Interviewer: A phenylalanine sits on a loop right beside a lysine, offering a binder an aromatic ring and a positive charge together. It belongs to our target, a YokE-like PH domain-containing protein from Clostridium.

The target sequence is: MASIKKLINLVKDNFEEGEEILSYVDGAFQATVRNKSTLRSGILVATNRKVRFCGKRLFFIYDDVIEYCDIYKVEITKEKFGDTIFIDGKKKSYFMKFVISKDVKKFLDTLQHFKGKRL

The starting design, a 90-residue minibinder, is: NKKEIEKAKKRLLYLNREIIVMMHETGEVVDKSAAITWALLKLISEYLSELQSRAEKMKGKQDESLLAGFFATANIAEAFLKIISKKLNQ

Predicted starting complex, target first:
Amino acid sequence: MASIKKLINLVKDNFEEGEEILSYVDGAFQATVRNKSTLRSGILVATNRKVRFCGKRLFFIYDDVIEYCDIYKVEITKEKFGDTIFIDGKKKSYFMKFVISKDVKKFLDTLQHFKGKRL
Amino acid sequence: NKKEIEKAKKRLLYLNREIIVMMHETGEVVDKSAAITWALLKLISEYLSELQSRAEKMKGKQDESLLAGFFATANIAEAFLKIISKKLNQ
């Protein structure tokens, strides 16, 4: 996994005017579409606009966006090798797995504050 | 030596995460080399799981033998991840 500093810079390349990072976690991001899922190491960033994923492996950059208005539910499960954040969305479900950061509570509080809102 | 135990536990958690991500990436490639790589990653993951379980039982205790086991396993796993990552990027 690229350094967190590098990933933060990469995610900022896609920011809208006035968009700011409020909280982030690092982990393994999983998005499930049909019967196929991907698992990518990176950062999941809560901004004042939306939730953004950014990961990099060698020359490949993996991006995803979750609109706050599309989020129905956010849950955290403590597991043996780290925490799992579950984001239940309108179109698909997301997992951020193996979260080891002490900032997971701040991240959850941020998502709970913004979920369902149009920004 | 509480700091070193905590540092070793974090290193174990990050290595396990990287191994599992690499297993998913390897499972996307269907050939004999990928199957062997997947099997080796799975064995390392299972062993790291055992070490984590032992570390949880030792909560708050200092055991030089267990700590040495953590460092040795983490070093082996890290070296193996470097080799596999190099092969996957060919």

How do the two meet?

Designer: Every structure and outcome here is a computer prediction, with no experiment behind it. That loop pair, target F81 and K80, meets binder helix 2, while helix 1 lies across target I100, F98 and L39. Binder R17 forms a salt bridge with target D26, and binder E25 and E28 pair with target R57 and R40. Each mutant is compared with the reference, meaning the best design so far.

Interviewer: Which way does W to R at position 38 shift affinity?

Designer: Neither way; predicted affinity is about the same. On helix 2, neither the tryptophan nor the arginine makes steady contact with the target. The starting design remains the reference.

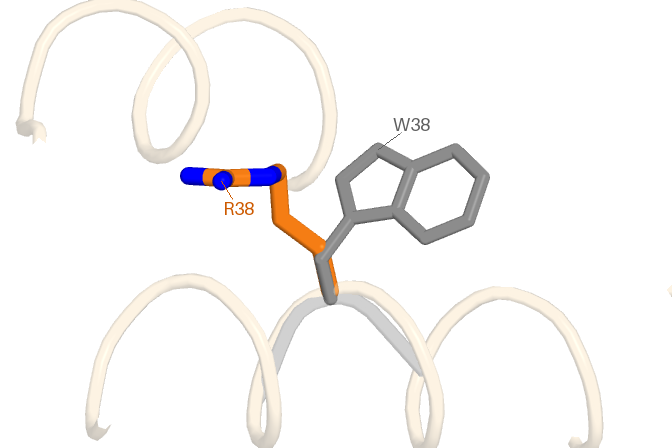
W to R at position 38, with no target residue near enough to draw; close-ups show old side chains in gray, new ones in orange and target residues in blue. These views use one predicted model apiece and draw its polar contacts as dashes; a bond that most other predictions lack is treated as absent in the text.

Interviewer: How does Y to F at position 14, with E to M at 18, stack up?

Designer: Far behind in predicted binding. On helix 1, Y14 rests against target I100 and E18 hydrogen bonds to target S41. The mutant has no reliable placement. Both mutations remove polar groups, and losing the bond to S41 may matter, but their effects can't be separated.

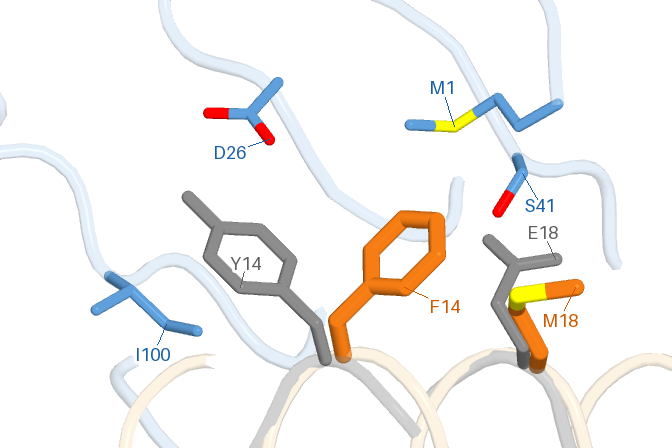
Y to F at 14 and E to M at 18, with target M1, D26, S41 and I100.

Interviewer: Do Y to W at position 14, R to M at 17 and E to D at 56 strengthen or weaken the grip?

Designer: They greatly weaken the predicted grip, and the docking becomes uncertain. Y14 lies on target I100, while E56 on helix 2 only grazes target K80. Besides its salt bridge, R17 hydrogen bonds to the backbone of target D26 and F98 and lies over G27 and A28. Methionine can't supply those polar links, so I suspect that mutation most.

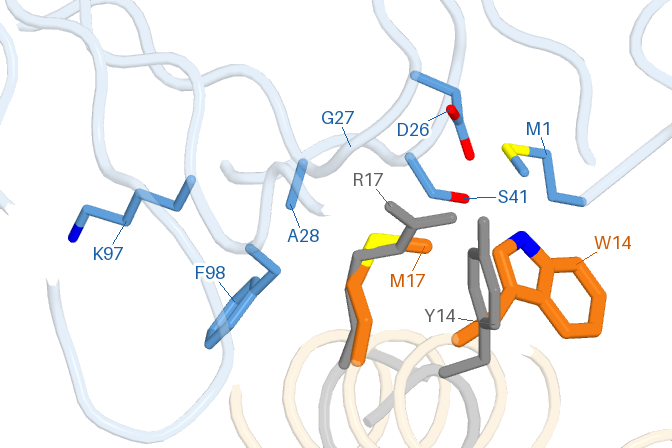
R to M at 17 and Y to W at 14, with target residues including D26, G27, A28 and F98.

Interviewer: Gain, loss or no change from K to E at position 3?

Designer: No change is predicted. The charge reverses at the start of helix 1, where neither side chain engages the target.

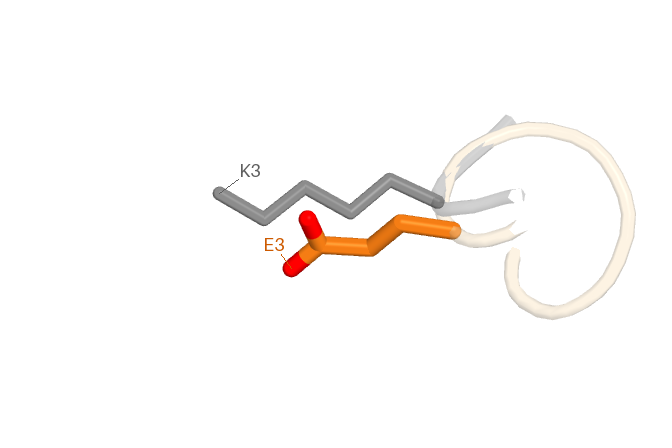
K to E at position 3, with no target residue in drawing range.

Interviewer: How would you classify L to F at position 51 with S to D at 65?

Designer: Predicted binding is increased, and this becomes the reference. Position 51 is on helix 2 and 65 on helix 3. Neither holds a steady target contact before or after, so the contacts leave the gain unexplained.

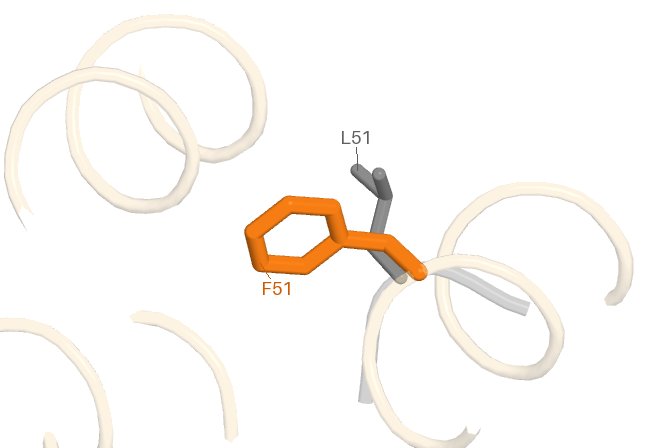
L to F at position 51, with no target residue close enough to show.

Interviewer: Take L to W at position 13, V to I at 21 and Q to N at 52. Does that mutant bind more tightly?

Designer: No, it is predicted to bind far less tightly and has no dependable pose. In the reference, L13 on helix 1 fits against target F81 and I100, V21 touches target L39, and Q52 on helix 2 lies against target K80 and F81. Tryptophan may crowd the first spot, though any of the mutations could contribute.

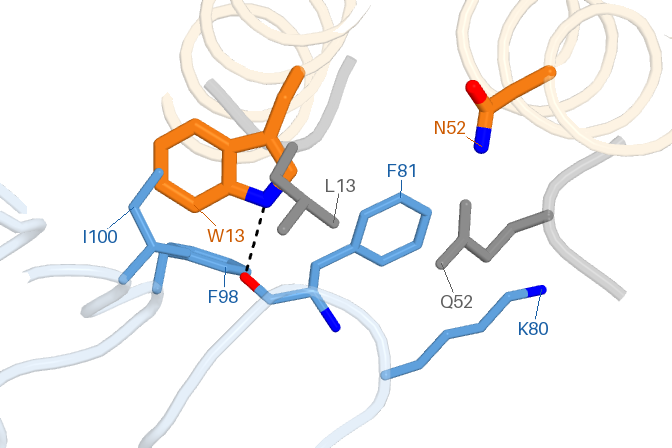
L to W at 13 and Q to N at 52, with target K80, F81, F98 and I100.

Interviewer: Which way does Q to M at position 52 move affinity?

Designer: Sharply upward in the prediction, and we keep it. Methionine touches the same target residues as glutamine, K80 and F81. A flexible, nonpolar side chain probably suits the aromatic ring and the lysine's hydrocarbon stem better than an amide does.

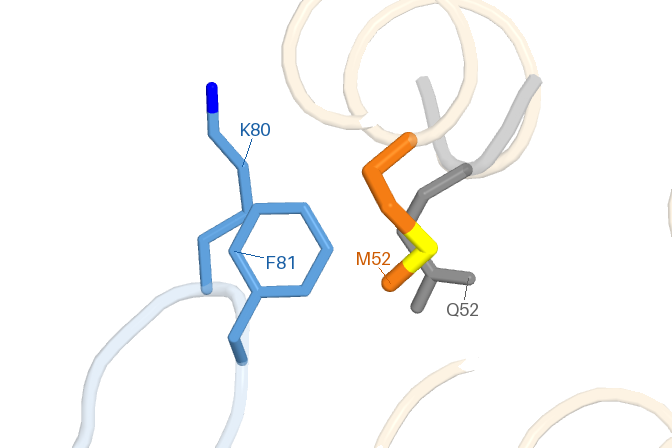
Q to M at position 52, with target K80 and F81.

Interviewer: Where does R to W at position 17, with S to P at 49, stand against the reference?

Designer: Far behind in modelled binding, with no trustworthy pose. Tryptophan can't reproduce R17's salt bridge and backbone bonds around target D26 and F98. S49 hydrogen bonds to target K80, and proline both removes its hydroxyl and tends to distort a helix. Either mutation could be enough.

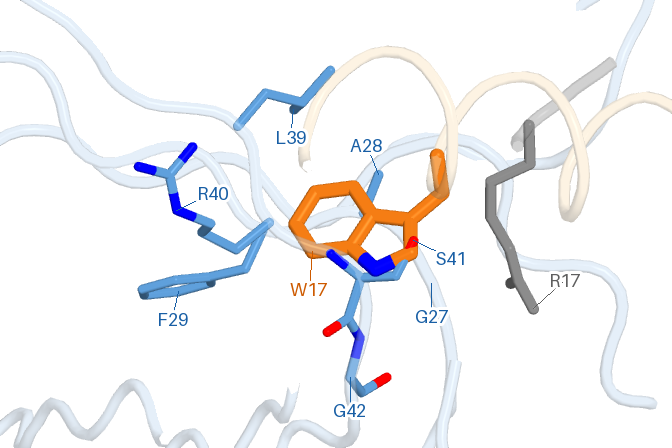
R to W at position 17, laid onto the earlier design's pose, with target residues including G27, A28, L39 and S41.

Interviewer: What do L to Y at position 13 and E to W at 28 do to the grip?

Designer: They are predicted to weaken it greatly. Tyrosine keeps leucine's contacts with target F81 and I100 and adds a hydrogen bond to the backbone of target K80. But W28, on helix 1, loses glutamate's salt bridge to target R40 and finds no steady replacement. That loss, extra bulk at 13, or both may be responsible.

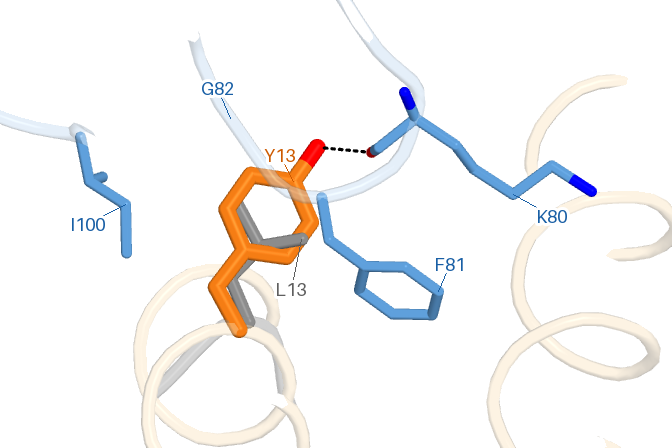
L to Y at position 13, with target K80, F81, G82 and I100.

Interviewer: Gain, loss or no change from G to L at position 27, T to S at 37 and W to R at 38?

Designer: A large predicted gain, giving a new reference. Position 27 is on helix 1 and the others on helix 2. None touches the target steadily, before or after, but the pose shifts. Binder Y14 leaves target I100 to lie against target M1, and both Y14 and E18 hydrogen bond to M1's backbone. Binder R17 loses its bond to the backbone of target D26, and M52 leaves target K80.

The mutations may change how the helices settle together. R38 alone made no difference in the starting design, but that doesn't tell us which one matters here.

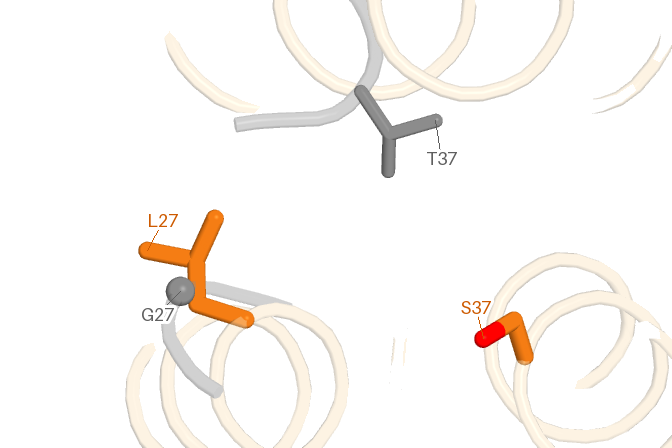
G to L at 27 and T to S at 37, with no target residue near enough to draw.

Interviewer: Is binding increased, decreased or unchanged by F to H at position 70?

Designer: Essentially unchanged in the prediction, so the reference stays. From helix 3, either ring rests against target F81, which suggests this contact tolerates a smaller, more polar ring.

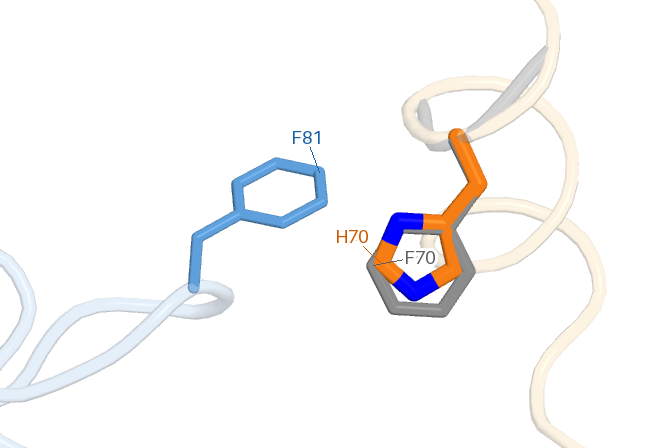
F to H at position 70, with target F81.

Interviewer: With K to D at position 10 and D to E at 65, is binding tighter?

Designer: No, it is expected to be about as tight. K10 on helix 1 leans on target I100, which the shorter aspartate only brushes. D65 now touches target K80 in the reference, and glutamate gives that up. Both contacts look peripheral.

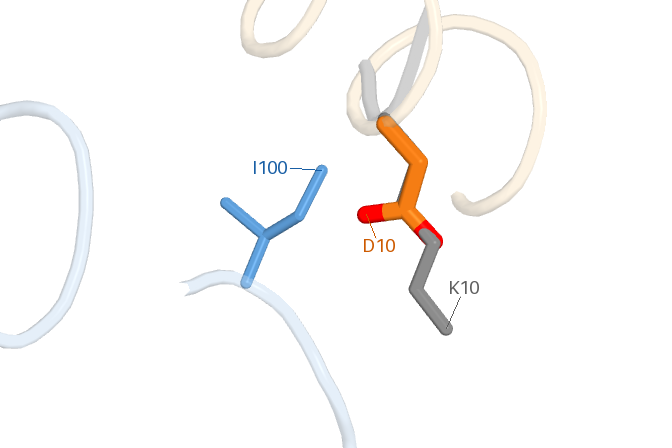
K to D at position 10, with target I100.

Interviewer: In which direction does V to A at position 21 take affinity?

Designer: Neither, as predicted. Valine sits against target L39 and R40, whereas alanine just skims target L39, S41 and R57. That packing apparently contributes little.

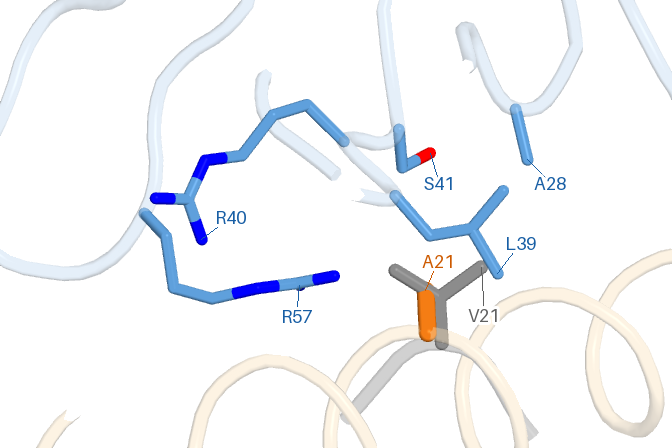
V to A at position 21, with target A28, L39, R40, S41 and R57.

Interviewer: How does A to E at position 8, with S to D at 85, compare?

Designer: Roughly level in predicted binding. These positions, on helices 1 and 3, have no lasting target contact in either form. Binder D65 picks up a backbone hydrogen bond to target K80, without evident benefit.

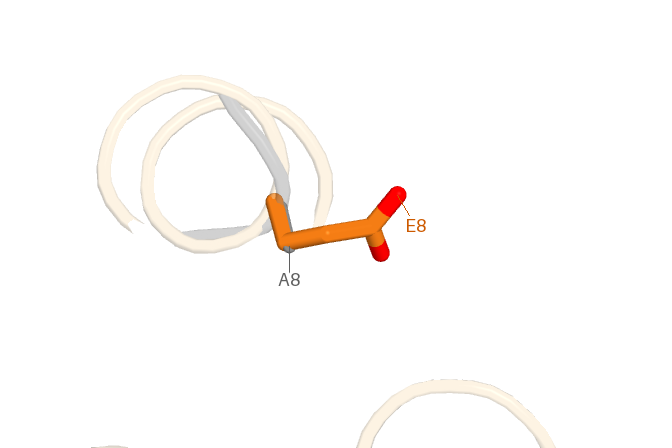
A to E at position 8, with no target residue in drawing range.

Interviewer: Is the grip stronger or weaker with E to M at position 18, E to D at 25 and E to H at 28?

Designer: Weaker, by the prediction. In the reference, E18 hydrogen bonds to target S41 and the M1 backbone and forms a salt bridge with target R57. Methionine merely rests on S41. Further along helix 1, D25 keeps the bridge to R57, while H28 trades the bridge to target R40 for a bond to the backbone of target S37. Losing acids beside these arginines is a plausible cause.

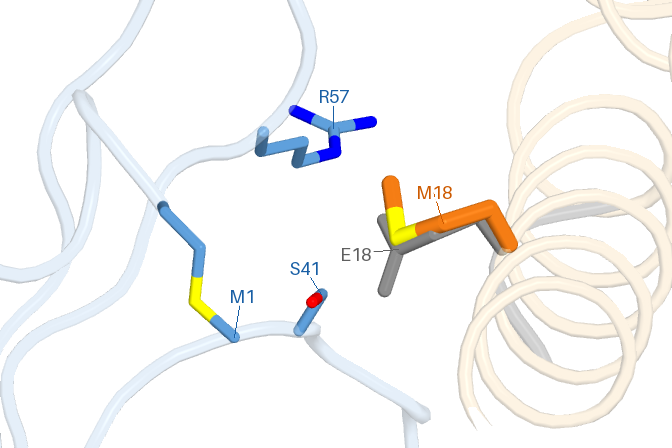
E to M at position 18, with target M1, S41 and R57.

Interviewer: Gain, loss or no change from Y to I at position 14?

Designer: No real change is predicted. Isoleucine gives up tyrosine's packing and hydrogen bond with target M1 and only grazes target I100. So Y14's contacts with M1 appear dispensable.

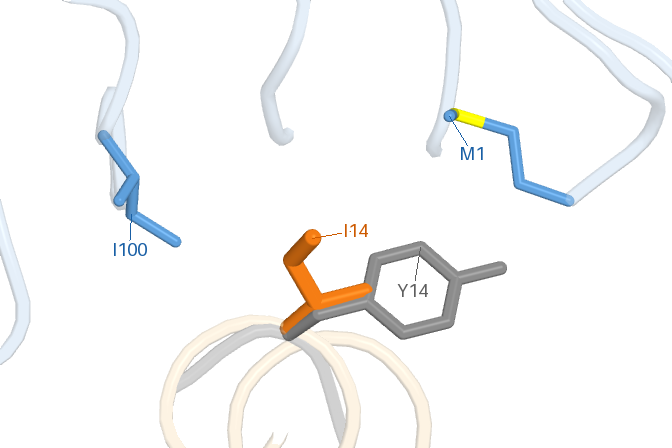
Y to I at position 14, with target M1 and I100.

Interviewer: How would you classify E to M at position 18 with E to D at 25, leaving E28 alone?

Designer: Predicted binding is decreased, so the drop doesn't require the histidine at 28. M18 touches target M1 and S41 but has none of glutamate's polar links. D25 bridges to both target R40 and R57. Binder K10 and Y14 lose their contacts, though similar losses were tolerated earlier. I infer that losing E18 is the likelier cause, although it is never mutated alone.

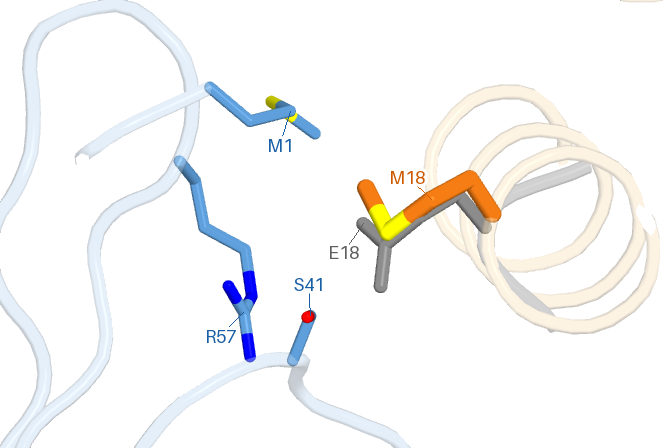
E to M at position 18, shown beside target M1, S41 and R57.

Interviewer: Does E to Q at position 25, with L to Y at 66, bind more tightly?

Designer: No, about as tightly in the model. Glutamine replaces the salt bridge to target R57 with a hydrogen bond and also touches target R40. On helix 3, tyrosine lies against target K80 and F81 just as leucine does. Position 25 may not need a charge, unless the two mutations offset each other.

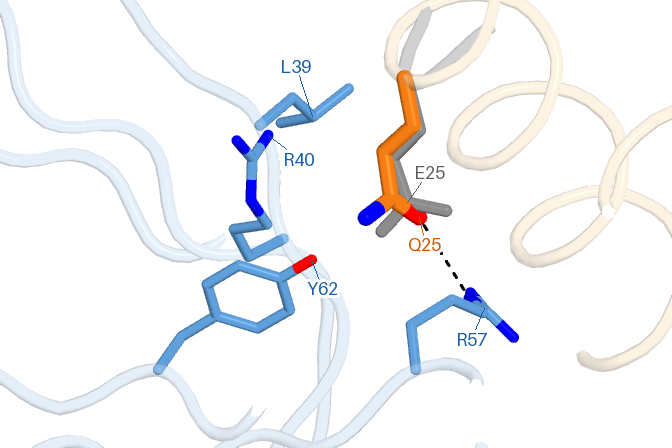
E to Q at position 25, with target L39, R40, R57 and Y62.

Interviewer: Which design comes out best overall?

Designer: The current reference, predicted to bind far better than the start, with a confidently modelled interface. It carries G to L at position 27, T to S at 37, W to R at 38, L to F at 51, Q to M at 52 and S to D at 65.

Its sequence is: NKKEIEKAKKRLLYLNREIIVMMHETLEVVDKSAAISRALLKLISEYLSEFMSRAEKMKGKQDEDLLAGFFATANIAEAFLKIISKKLNQ

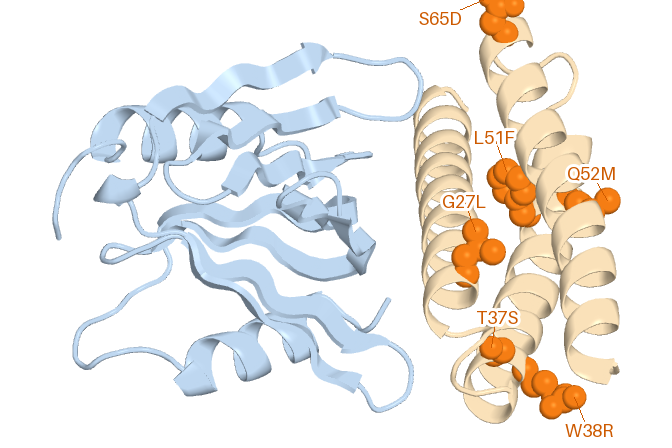
The whole final complex, with the target in pale blue, the binder in pale orange and side chains that differ from the start as orange spheres.

Interviewer: What does this target want from a binder?

Designer: The predictions favor a polar core on helix 1: arginine at 17 for target D26 and F98, glutamate at 18 for target S41 and R57, and probably glutamate at 28 for target R40. Around it they favor nonpolar packing, with L13 against target F81 and I100, and I20 against target F98. In the final pose, binder I36, A39, L40 and L43 cover target F60 and L58, while L66 and F70 meet target F81, and D63 pairs with target K80.

Methionine at 52 is the clearest single improvement, though it loses its steady target contacts once the pose shifts. Positions outside the interface can matter too, and 10, 14, 21, 25, 66 and 70 accept some variation. The predictions argue against hydrophobic replacements at 17, 18 or 28, large rings at 13 and proline at 49, with the caution that each appears only alongside other mutations.